Mutations in a minibinder designed against an AAA domain-containing protein from Paracoccus aminovorans

Target sequence: MRGREATVTARAARYEREVKALARLRAALEDARRDAREAYFGPVLREIDPLLSILHPGAALRIDDTSLLPIALTRDGQDEGLDILSGGTREQLAILTRIAFARLFAGSGRPVPVILDDALVHSDDDRIEAMFTALHRVAQDQQIIILTCR

Starting binder sequence (74 residues): MSRDEEILERFRELVPVAIADPREAKREFEEMAREYGFDDPEDFLEELEQIVKEDGDPELAMFFPFFDFQYEVN

Co-folded model of the target and the binder:
Amino acid sequence: MRGREATVTARAARYEREVKALARLRAALEDARRDAREAYFGPVLREIDPLLSILHPGAALRIDDTSLLPIALTRDGQDEGLDILSGGTREQLAILTRIAFARLFAGSGRPVPVILDDALVHSDDDRIEAMFTALHRVAQDQQIIILTCR
Amino acid sequence: MSRDEEILERFRELVPVAIADPREAKREFEEMAREYGFDDPEDFLEELEQIVKEDGDPELAMFFPFFDFQYEVN
């Protein structure tokens, strides 16, 4: 009985050390993912946030910690997945995202023009006005080409 | 160069096209999907997502939404 008890206790102690080691590895991997997310998406979000505030005050993009992809728009404390957003809101976000990346490419010496071809055709007048306000803010240092042909 | 490395390099070439003109980038992505044997570009996107996760540059993941055919892109 005591010999079996000592063996079980030694096995339990080894199991606890293995669980702690796995927990430390998991924490390190999660820290590495968070660091990569901030280094990777931080600059993009810093370019997007001021423009997004013009279109939707108080809104923010949410990045999935596992996939490292934008997955939702947070408004008024509620998450809306990108797949359920209205067509007008999705169009706005797509345009802002392109502008943010173009500005980052320009900052690294690789300027990219942003071509808006029949953009905003599905947006109401308020969305269009807000978008042109955002475009005006960035046009001084970002080439934007607007094509209104059908 | 491996198949996966070729796919990654070609995708990197599409990134500035997607920034500039996403409709053209989607057309090129669909053609690329067919070249690699995918009739449905969403299936090719899933393959690309796996390649990037395993062996690719994680910053490429930011461009996947430009090629998600469930969203309208302009």

The target site included helical residues (Tyr40, Phe41, Arg90, Ala94, Thr97, Arg98, Phe101, Ala102, Phe105), strand residues (Ile115, Asp117) and loop residues (Leu69, Pro70, Leu82, Arg110, Val112). The binder approached it through helix 1, the start of helix 2, and helix 4. No laboratory measurement was made: all structures and outcomes were computed. Each design was compared with its parent, the best design up to that point, and all mutations were in the binder.

1. Ile19 (helix 1) was mutated to Phe and Glu59 (helix 4) to Arg. Ile19 had packed against target Phe101, Ala102, Phe105 and Val112, its backbone hydrogen-bonding to target Arg98; Glu59 had rested on target Tyr40. So altered, the binder was predicted to bind much less strongly, and the parent was kept. No reliable pose emerged. Crowding by the ring or the charge reversal could have been responsible.

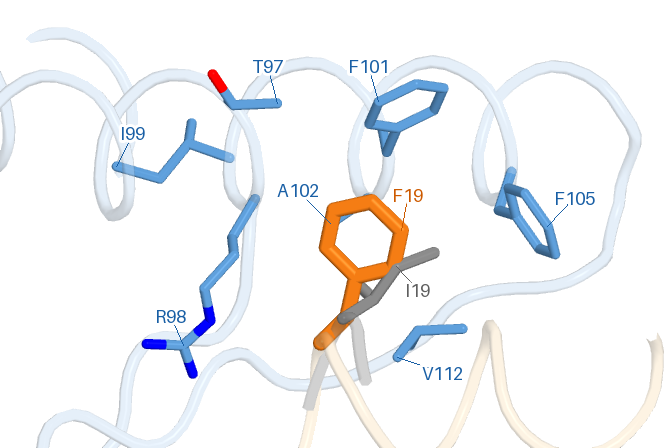
Ile19 to Phe, overlaid on the parent's pose near target Phe101, Ala102 and Phe105, with the old side chain gray, the new one orange and target residues blue. Only one of the repeated predictions is pictured each time, with dashes for its possible hydrogen bonds; the text goes by what most predictions agree on, which may be fewer bonds.

2. Pro22 (helix 2) was mutated to Ala, and in helix 4 Phe66 to Arg and Glu72 to Gly. Pro22 had contacted target Arg98, Phe66 had lain against target Thr97 and Arg98, and Glu72 had grazed target Arg90. Compared with the parent, the design showed a large loss of predicted affinity and was dropped. Its placement was uncertain. Replacing an interface ring with a charge beside target Arg98 was one plausible cause.

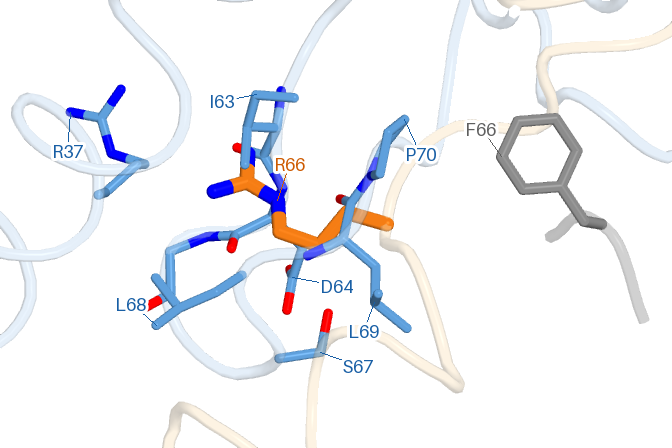
Phe66 to Arg, overlaid on the parent's pose, with target Asp65, Leu68, Leu69 and Pro70.

3. Ile19, which sat among target Phe101, Ala102, Phe105 and Val112, was mutated to Leu. In a word, the prediction was worse, and the parent stood. The complex could not be modelled with confidence. Leucine matches isoleucine in size and hydrophobicity but branches farther from the backbone, suggesting that shape mattered here.

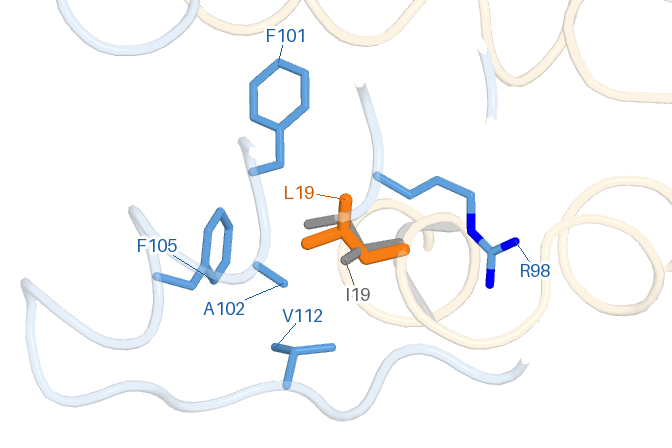
Ile19 to Leu, overlaid on the parent's pose, with target Phe101, Ala102, Phe105 and Val112.

4. Ile19, in the same hydrophobic cluster, was mutated to Trp. This binder was predicted to hold the target less well than the parent and was set aside. No dependable pose was found; the indole was probably too large for the space.

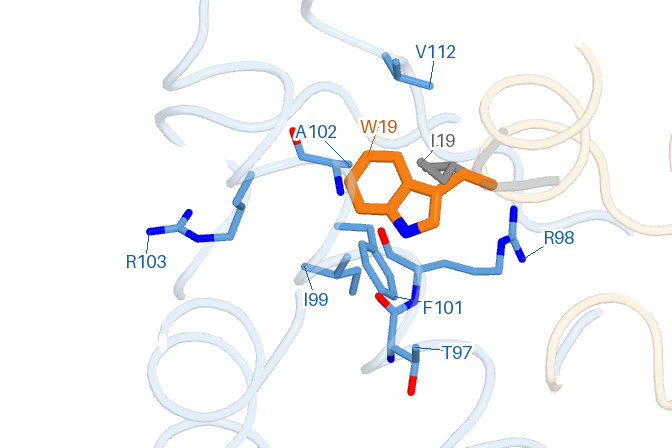
Ile19 to Trp, overlaid on the parent's pose, with target Arg98, Phe101, Ala102 and Val112.

5. Pro22, next to target Arg98, was mutated to Leu, and Glu59, against target Tyr40, to Asp. Binding was expected to fall far below that of the parent, which was retained. Without a trustworthy pose, the added bulk at 22 could not be distinguished from the shortened reach at 59.

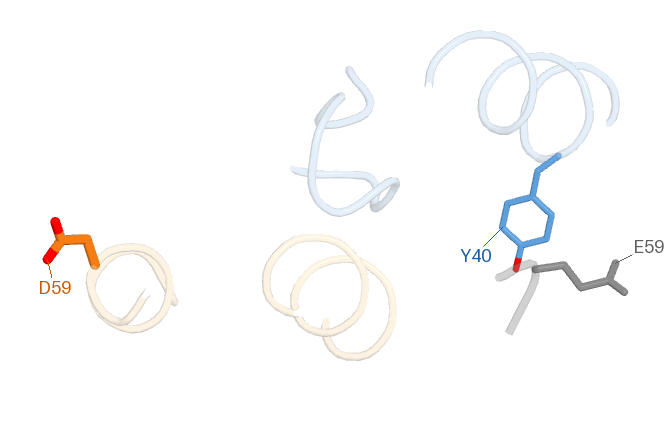
Glu59 to Asp, overlaid on the parent's pose, with target Tyr40.

6. Ile19 was mutated to Lys, and in helix 4 Ala61 to Arg and Pro65 to Thr. Ile19 had occupied its hydrophobic cluster, Ala61 had touched target Leu69, and Pro65 had lacked a steady contact. The binder was predicted to bind far less strongly and was discarded. Its pose was unresolved. Burying a lysine among nonpolar groups was likely costly, although the other mutations may have contributed.

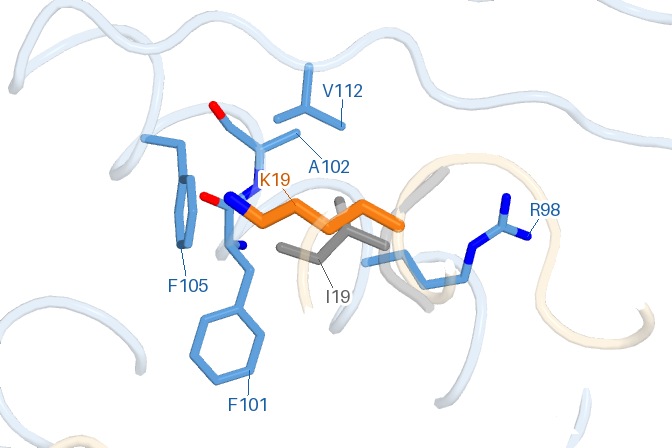
Ile19 to Lys, overlaid on the parent's pose, with target Phe101, Phe105 and Val112.

7. Pro22, which had packed against target Arg98, was mutated to Gly. Relative to the parent, the design showed a large gain in predicted affinity, and it became the new parent. Gly22 only brushed target Arg98, but the pose shifted. Binder Phe66 moved from target Arg98 to Pro70, binder Phe69 met target Leu82 and Arg90, and binder Tyr71 left that arginine. Replacing rigid proline with flexible glycine may have let helix 4 settle differently.

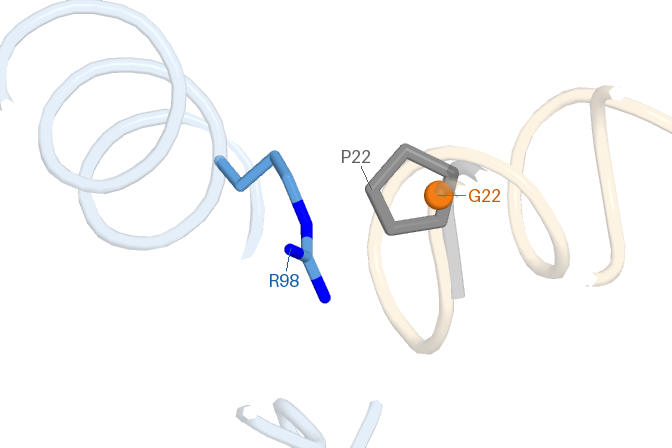
Pro22 to Gly, with target Arg98.

8. Ala20 (helix 1) was mutated to Glu and Glu59 to Trp. The Ala20 backbone had hydrogen-bonded to target Arg98 and to the backbone of target Ile115, while Glu59 now formed a salt bridge with target Arg110. The computed verdict was much worse, and the parent was kept. No credible pose was obtained. Either a charge near the target's nonpolar strand residues or the lost salt bridge might have explained this.

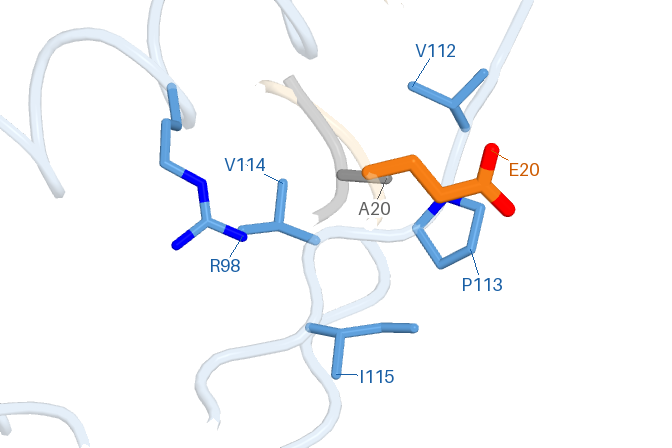
Ala20 to Glu, with target Arg98, Val112 and Ile115.

9. In helix 4, Ala61 was mutated to Gln, Phe63 to Tyr and Pro65 to Gly. In this parent Ala61 had no steady contact, Phe63 lay on target Phe101 and Pro65 on target Leu69. The design was predicted to hold the target better than the parent and replaced it. Tyr63 reached target Phe105 as well as Phe101, while Gln61 and Gly65 skimmed the target loop around Leu69. Binder Pro16 met target Phe105, binder Phe66 returned to target Arg98, and binder Gln70 hydrogen-bonded to the target Ala94 backbone. Removing a helical proline may have helped, but no mutation was tested alone.

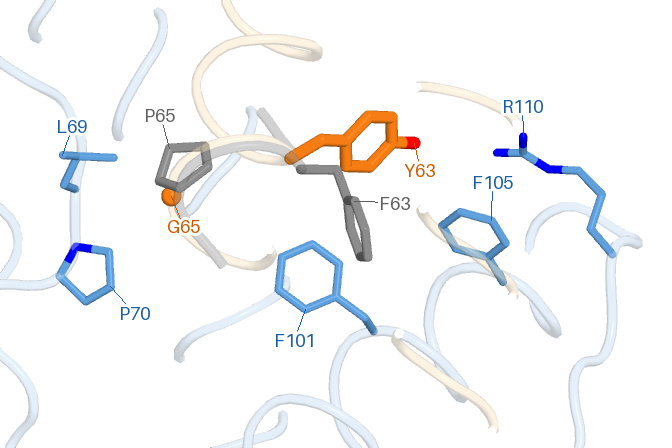
Phe63 to Tyr and Pro65 to Gly, with target Leu69, Pro70, Phe101 and Phe105.

10. Met62 (helix 4) was mutated to Val and Gly65 to Trp. Met62 had packed against target Tyr40, Phe41 and Phe101; Gly65 had hardly reached target Leu69 and Pro70. Binding was expected to increase over the parent, and both mutations were carried forward. Val62 kept the methionine's partners and added target Leu69. Trp65 nestled among target Phe41, Leu69, Pro70, Leu82 and Thr97 and hydrogen-bonded to the Pro70 backbone, while binder Gln61 gained a hydrogen bond to target Tyr40. The indole apparently filled a vacant, largely nonpolar hollow, perhaps with room made by the smaller valine.

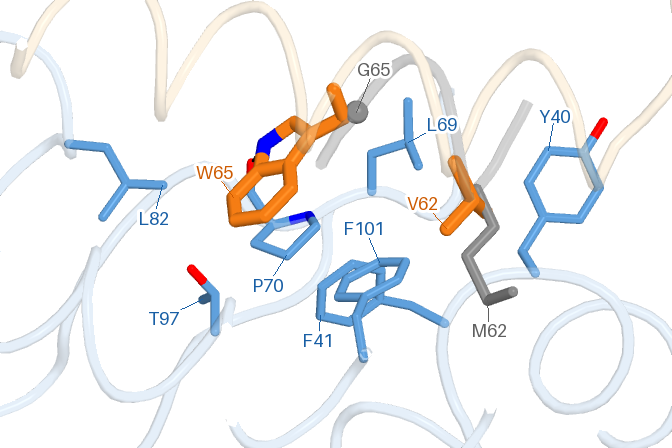
Met62 to Val and Gly65 to Trp, with target Phe41, Leu69, Pro70 and Leu82.

11. Gly22, in marginal contact with target Arg98, was mutated to Tyr, and Glu72, now salt-bridged to target Arg90, to Arg. The binder was predicted to bind less strongly, so the parent remained. Tyr22 added no packing, Arg72 found no steady partner, and binder Gln61 disengaged from target Tyr40. Exchanging an ion pair for like charges probably hurt, as might the loss of glycine's flexibility.

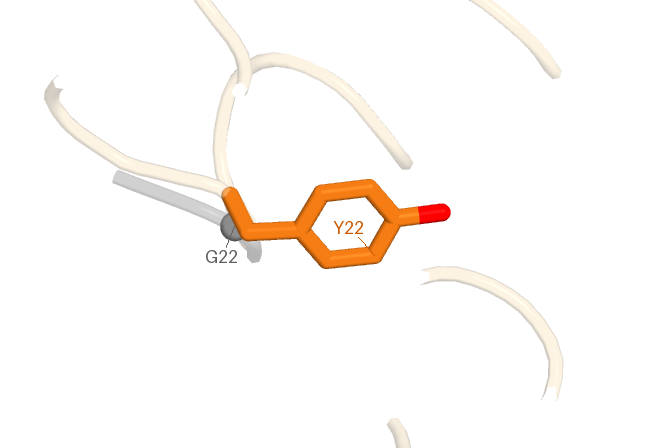
Gly22 to Tyr, with no target residue near enough to be drawn.

12. Ala20 was mutated to Ile, and in helix 4 Pro58 to His and Gln61 to Tyr. Ala20 had made backbone hydrogen bonds with target Arg98 and Ile115; Pro58 and Gln61 had contacted target Tyr40. Predicted affinity was essentially unchanged, and the parent was retained. Ile20 preserved both bonds and packed against target Val112, Pro113 and Ile115. His58 hydrogen-bonded to target Tyr40, and Tyr61 to the target Ser67 backbone. These additions may have been offset by lost packing at binder Val62 and Gln70.

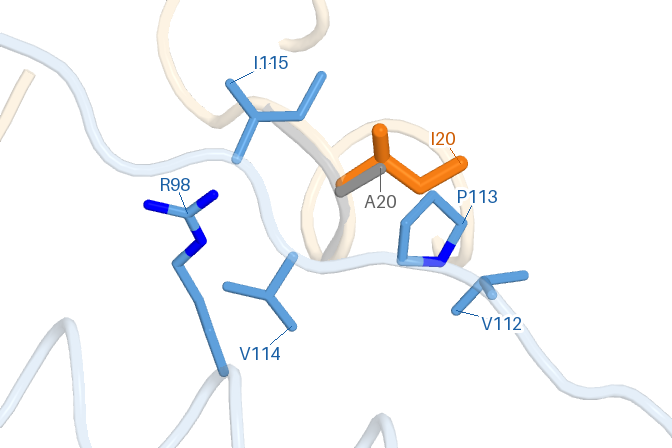
Ala20 to Ile, with target Val112, Pro113 and Ile115.

13. Ile19, still surrounded by target Phe101, Ala102, Phe105 and Val112, was mutated to Leu in the current parent. The predicted result was far worse, and the mutation was not adopted. Leu19 kept the backbone hydrogen bond and both phenylalanine contacts but lost target Ala102 and Val112. Together with design 3, this suggested a pocket fitted to isoleucine's branching.

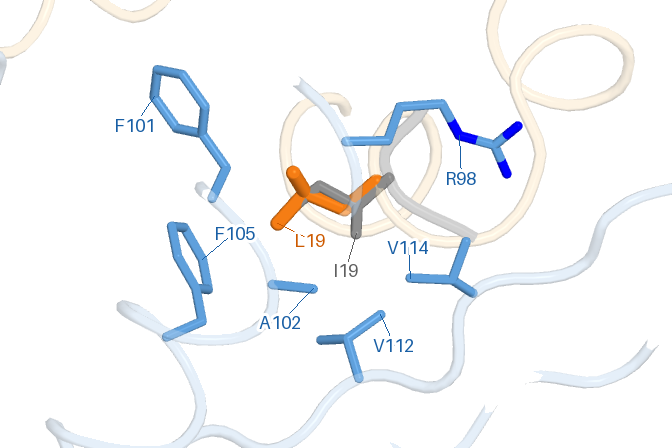
Ile19 to Leu, with target Phe101, Ala102, Phe105 and Val112.

14. Val15 (helix 1) was mutated to Ala, Arg23 (helix 2) to Tyr and Gln61 to Asn. They had respectively packed against target Phe105, formed a salt bridge with target Asp117 and hydrogen-bonded to target Tyr40. The design was predicted to hold the target less well than the parent and was dropped. Ala15 and Asn61 scarcely reached their partners, and Tyr23 had none. Any of these losses could have weakened the interface.

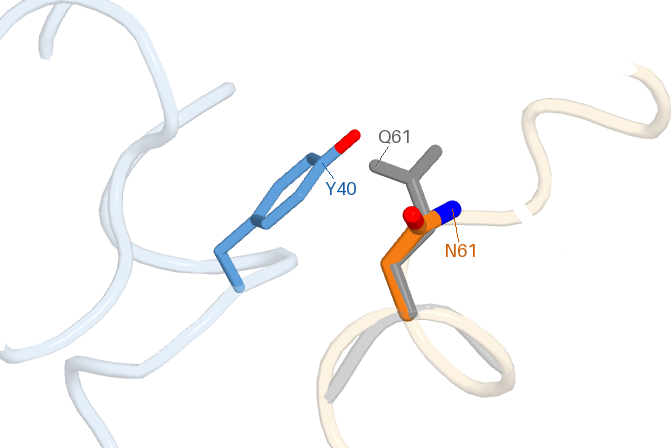
Gln61 to Asn, with target Tyr40.

15. Glu28 (helix 2) was mutated to Gln, Val62 to Met and Trp65 to Gly. Glu28 had made no steady contact, Val62 had touched target Tyr40, Phe41, Leu69 and Phe101, and Trp65 had filled the adjacent hollow. Binding was expected to decrease relative to the parent, which was kept. Gln28 remained unengaged, Met62 missed target Leu69, and Gly65 left the hollow empty. This reversal of design 10 supported the Val62 and Trp65 pair without separating their roles.

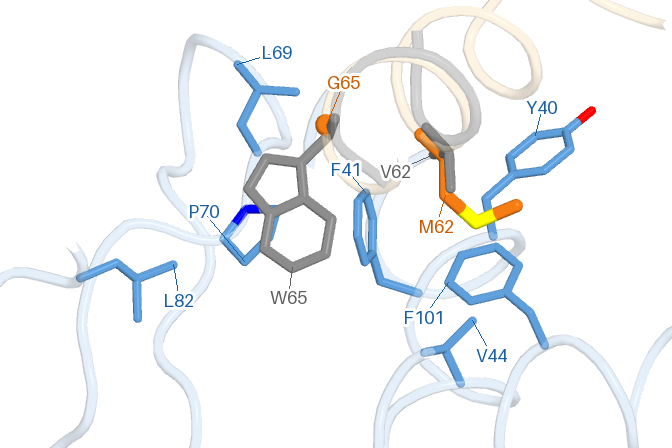
Val62 to Met and Trp65 to Gly, with target Phe41, Leu69, Pro70 and Leu82.

16. Phe66, packed against target Thr97, Arg98 and Phe101, was mutated to Tyr. The binder was predicted to bind much less strongly and was not pursued. Tyr66 kept the same neighbors, but binder Gln70 lost its hydrogen bond and packing with target Ala94, and binder Val15 left target Phe105. The added hydroxyl may have been hard to bury, displacing other contacts.

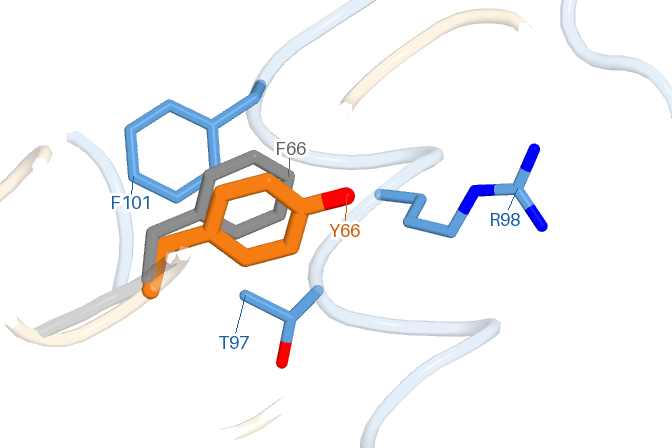
Phe66 to Tyr, with target Thr97, Arg98 and Phe101.

17. Val73 (helix 4), which rested on target Arg90 and Ala94, was mutated to Ala. The design showed no appreciable change in predicted affinity, and the parent stayed. Ala73 touched both residues only lightly, implying that packing at this end of the helix contributed little.

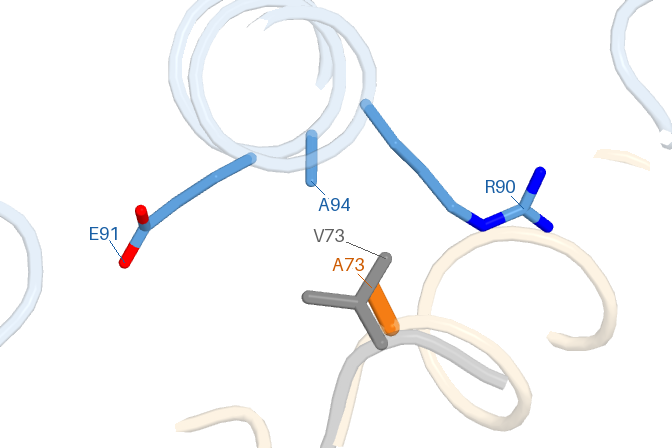
Val73 to Ala, with target Arg90, Glu91 and Ala94.

18. Pro16 (helix 1) was mutated to Gly and Tyr63 to Glu. Both had contacted target Phe105, and Tyr63 also target Phe101. In a word, the prediction was neutral, and the parent was retained. Both new residues made only glancing contacts, and binder Val15 also left target Phe105. The contacts did not explain this tolerance, but neither original side chain appeared essential.

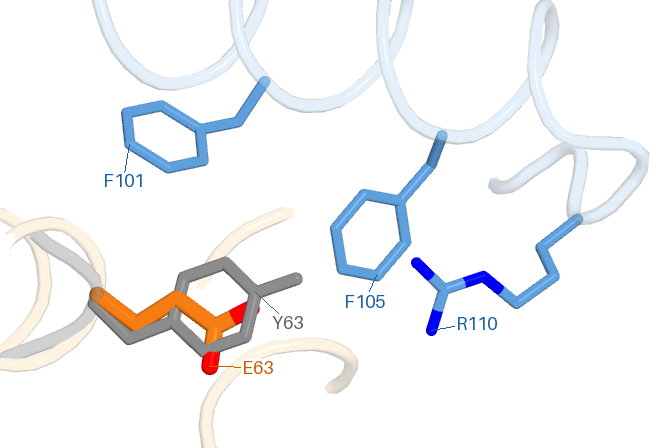
Tyr63 to Glu, with target Phe101, Phe105 and Arg110.

Design 10 was the best overall, with a confidently modelled interface and much stronger predicted binding than the starting binder. It carried Pro22 to Gly, Ala61 to Gln, Met62 to Val, Phe63 to Tyr and Pro65 to Trp (by way of Gly).

Final binder sequence: MSRDEEILERFRELVPVAIADGREAKREFEEMAREYGFDDPEDFLEELEQIVKEDGDPELQVYFWFFDFQYEVN

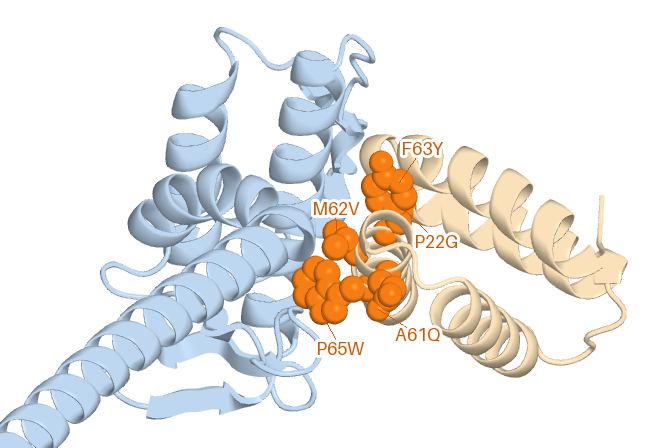
The final complex, with the target pale blue, the binder pale orange and side chains that differ from the start as orange spheres.

Overall, the predictions favored closely fitted nonpolar side chains at the center of the binder's interface: Ile19 among target Phe101, Ala102, Phe105 and Val112; Phe66 against target Thr97, Arg98 and Phe101; and Val62 with Trp65 around target Phe41, Leu69 and Pro70. Glycine was favored at binder position 22. The binder backbone at 18 to 20 hydrogen-bonded to target Arg98, and at 20 to target Ile115. Salt bridges from binder Arg23 to target Asp117 and from binder Glu72 to target Arg90 seemed worth keeping, although neither was tested alone. Binder positions 16, 58, 63 and 73 tolerated the changes tried, and position 20 accepted Ile. The predictions argued against Leu or Trp at 19 and Tyr at 66 and, less directly, against charged side chains at 19, 20 or 66.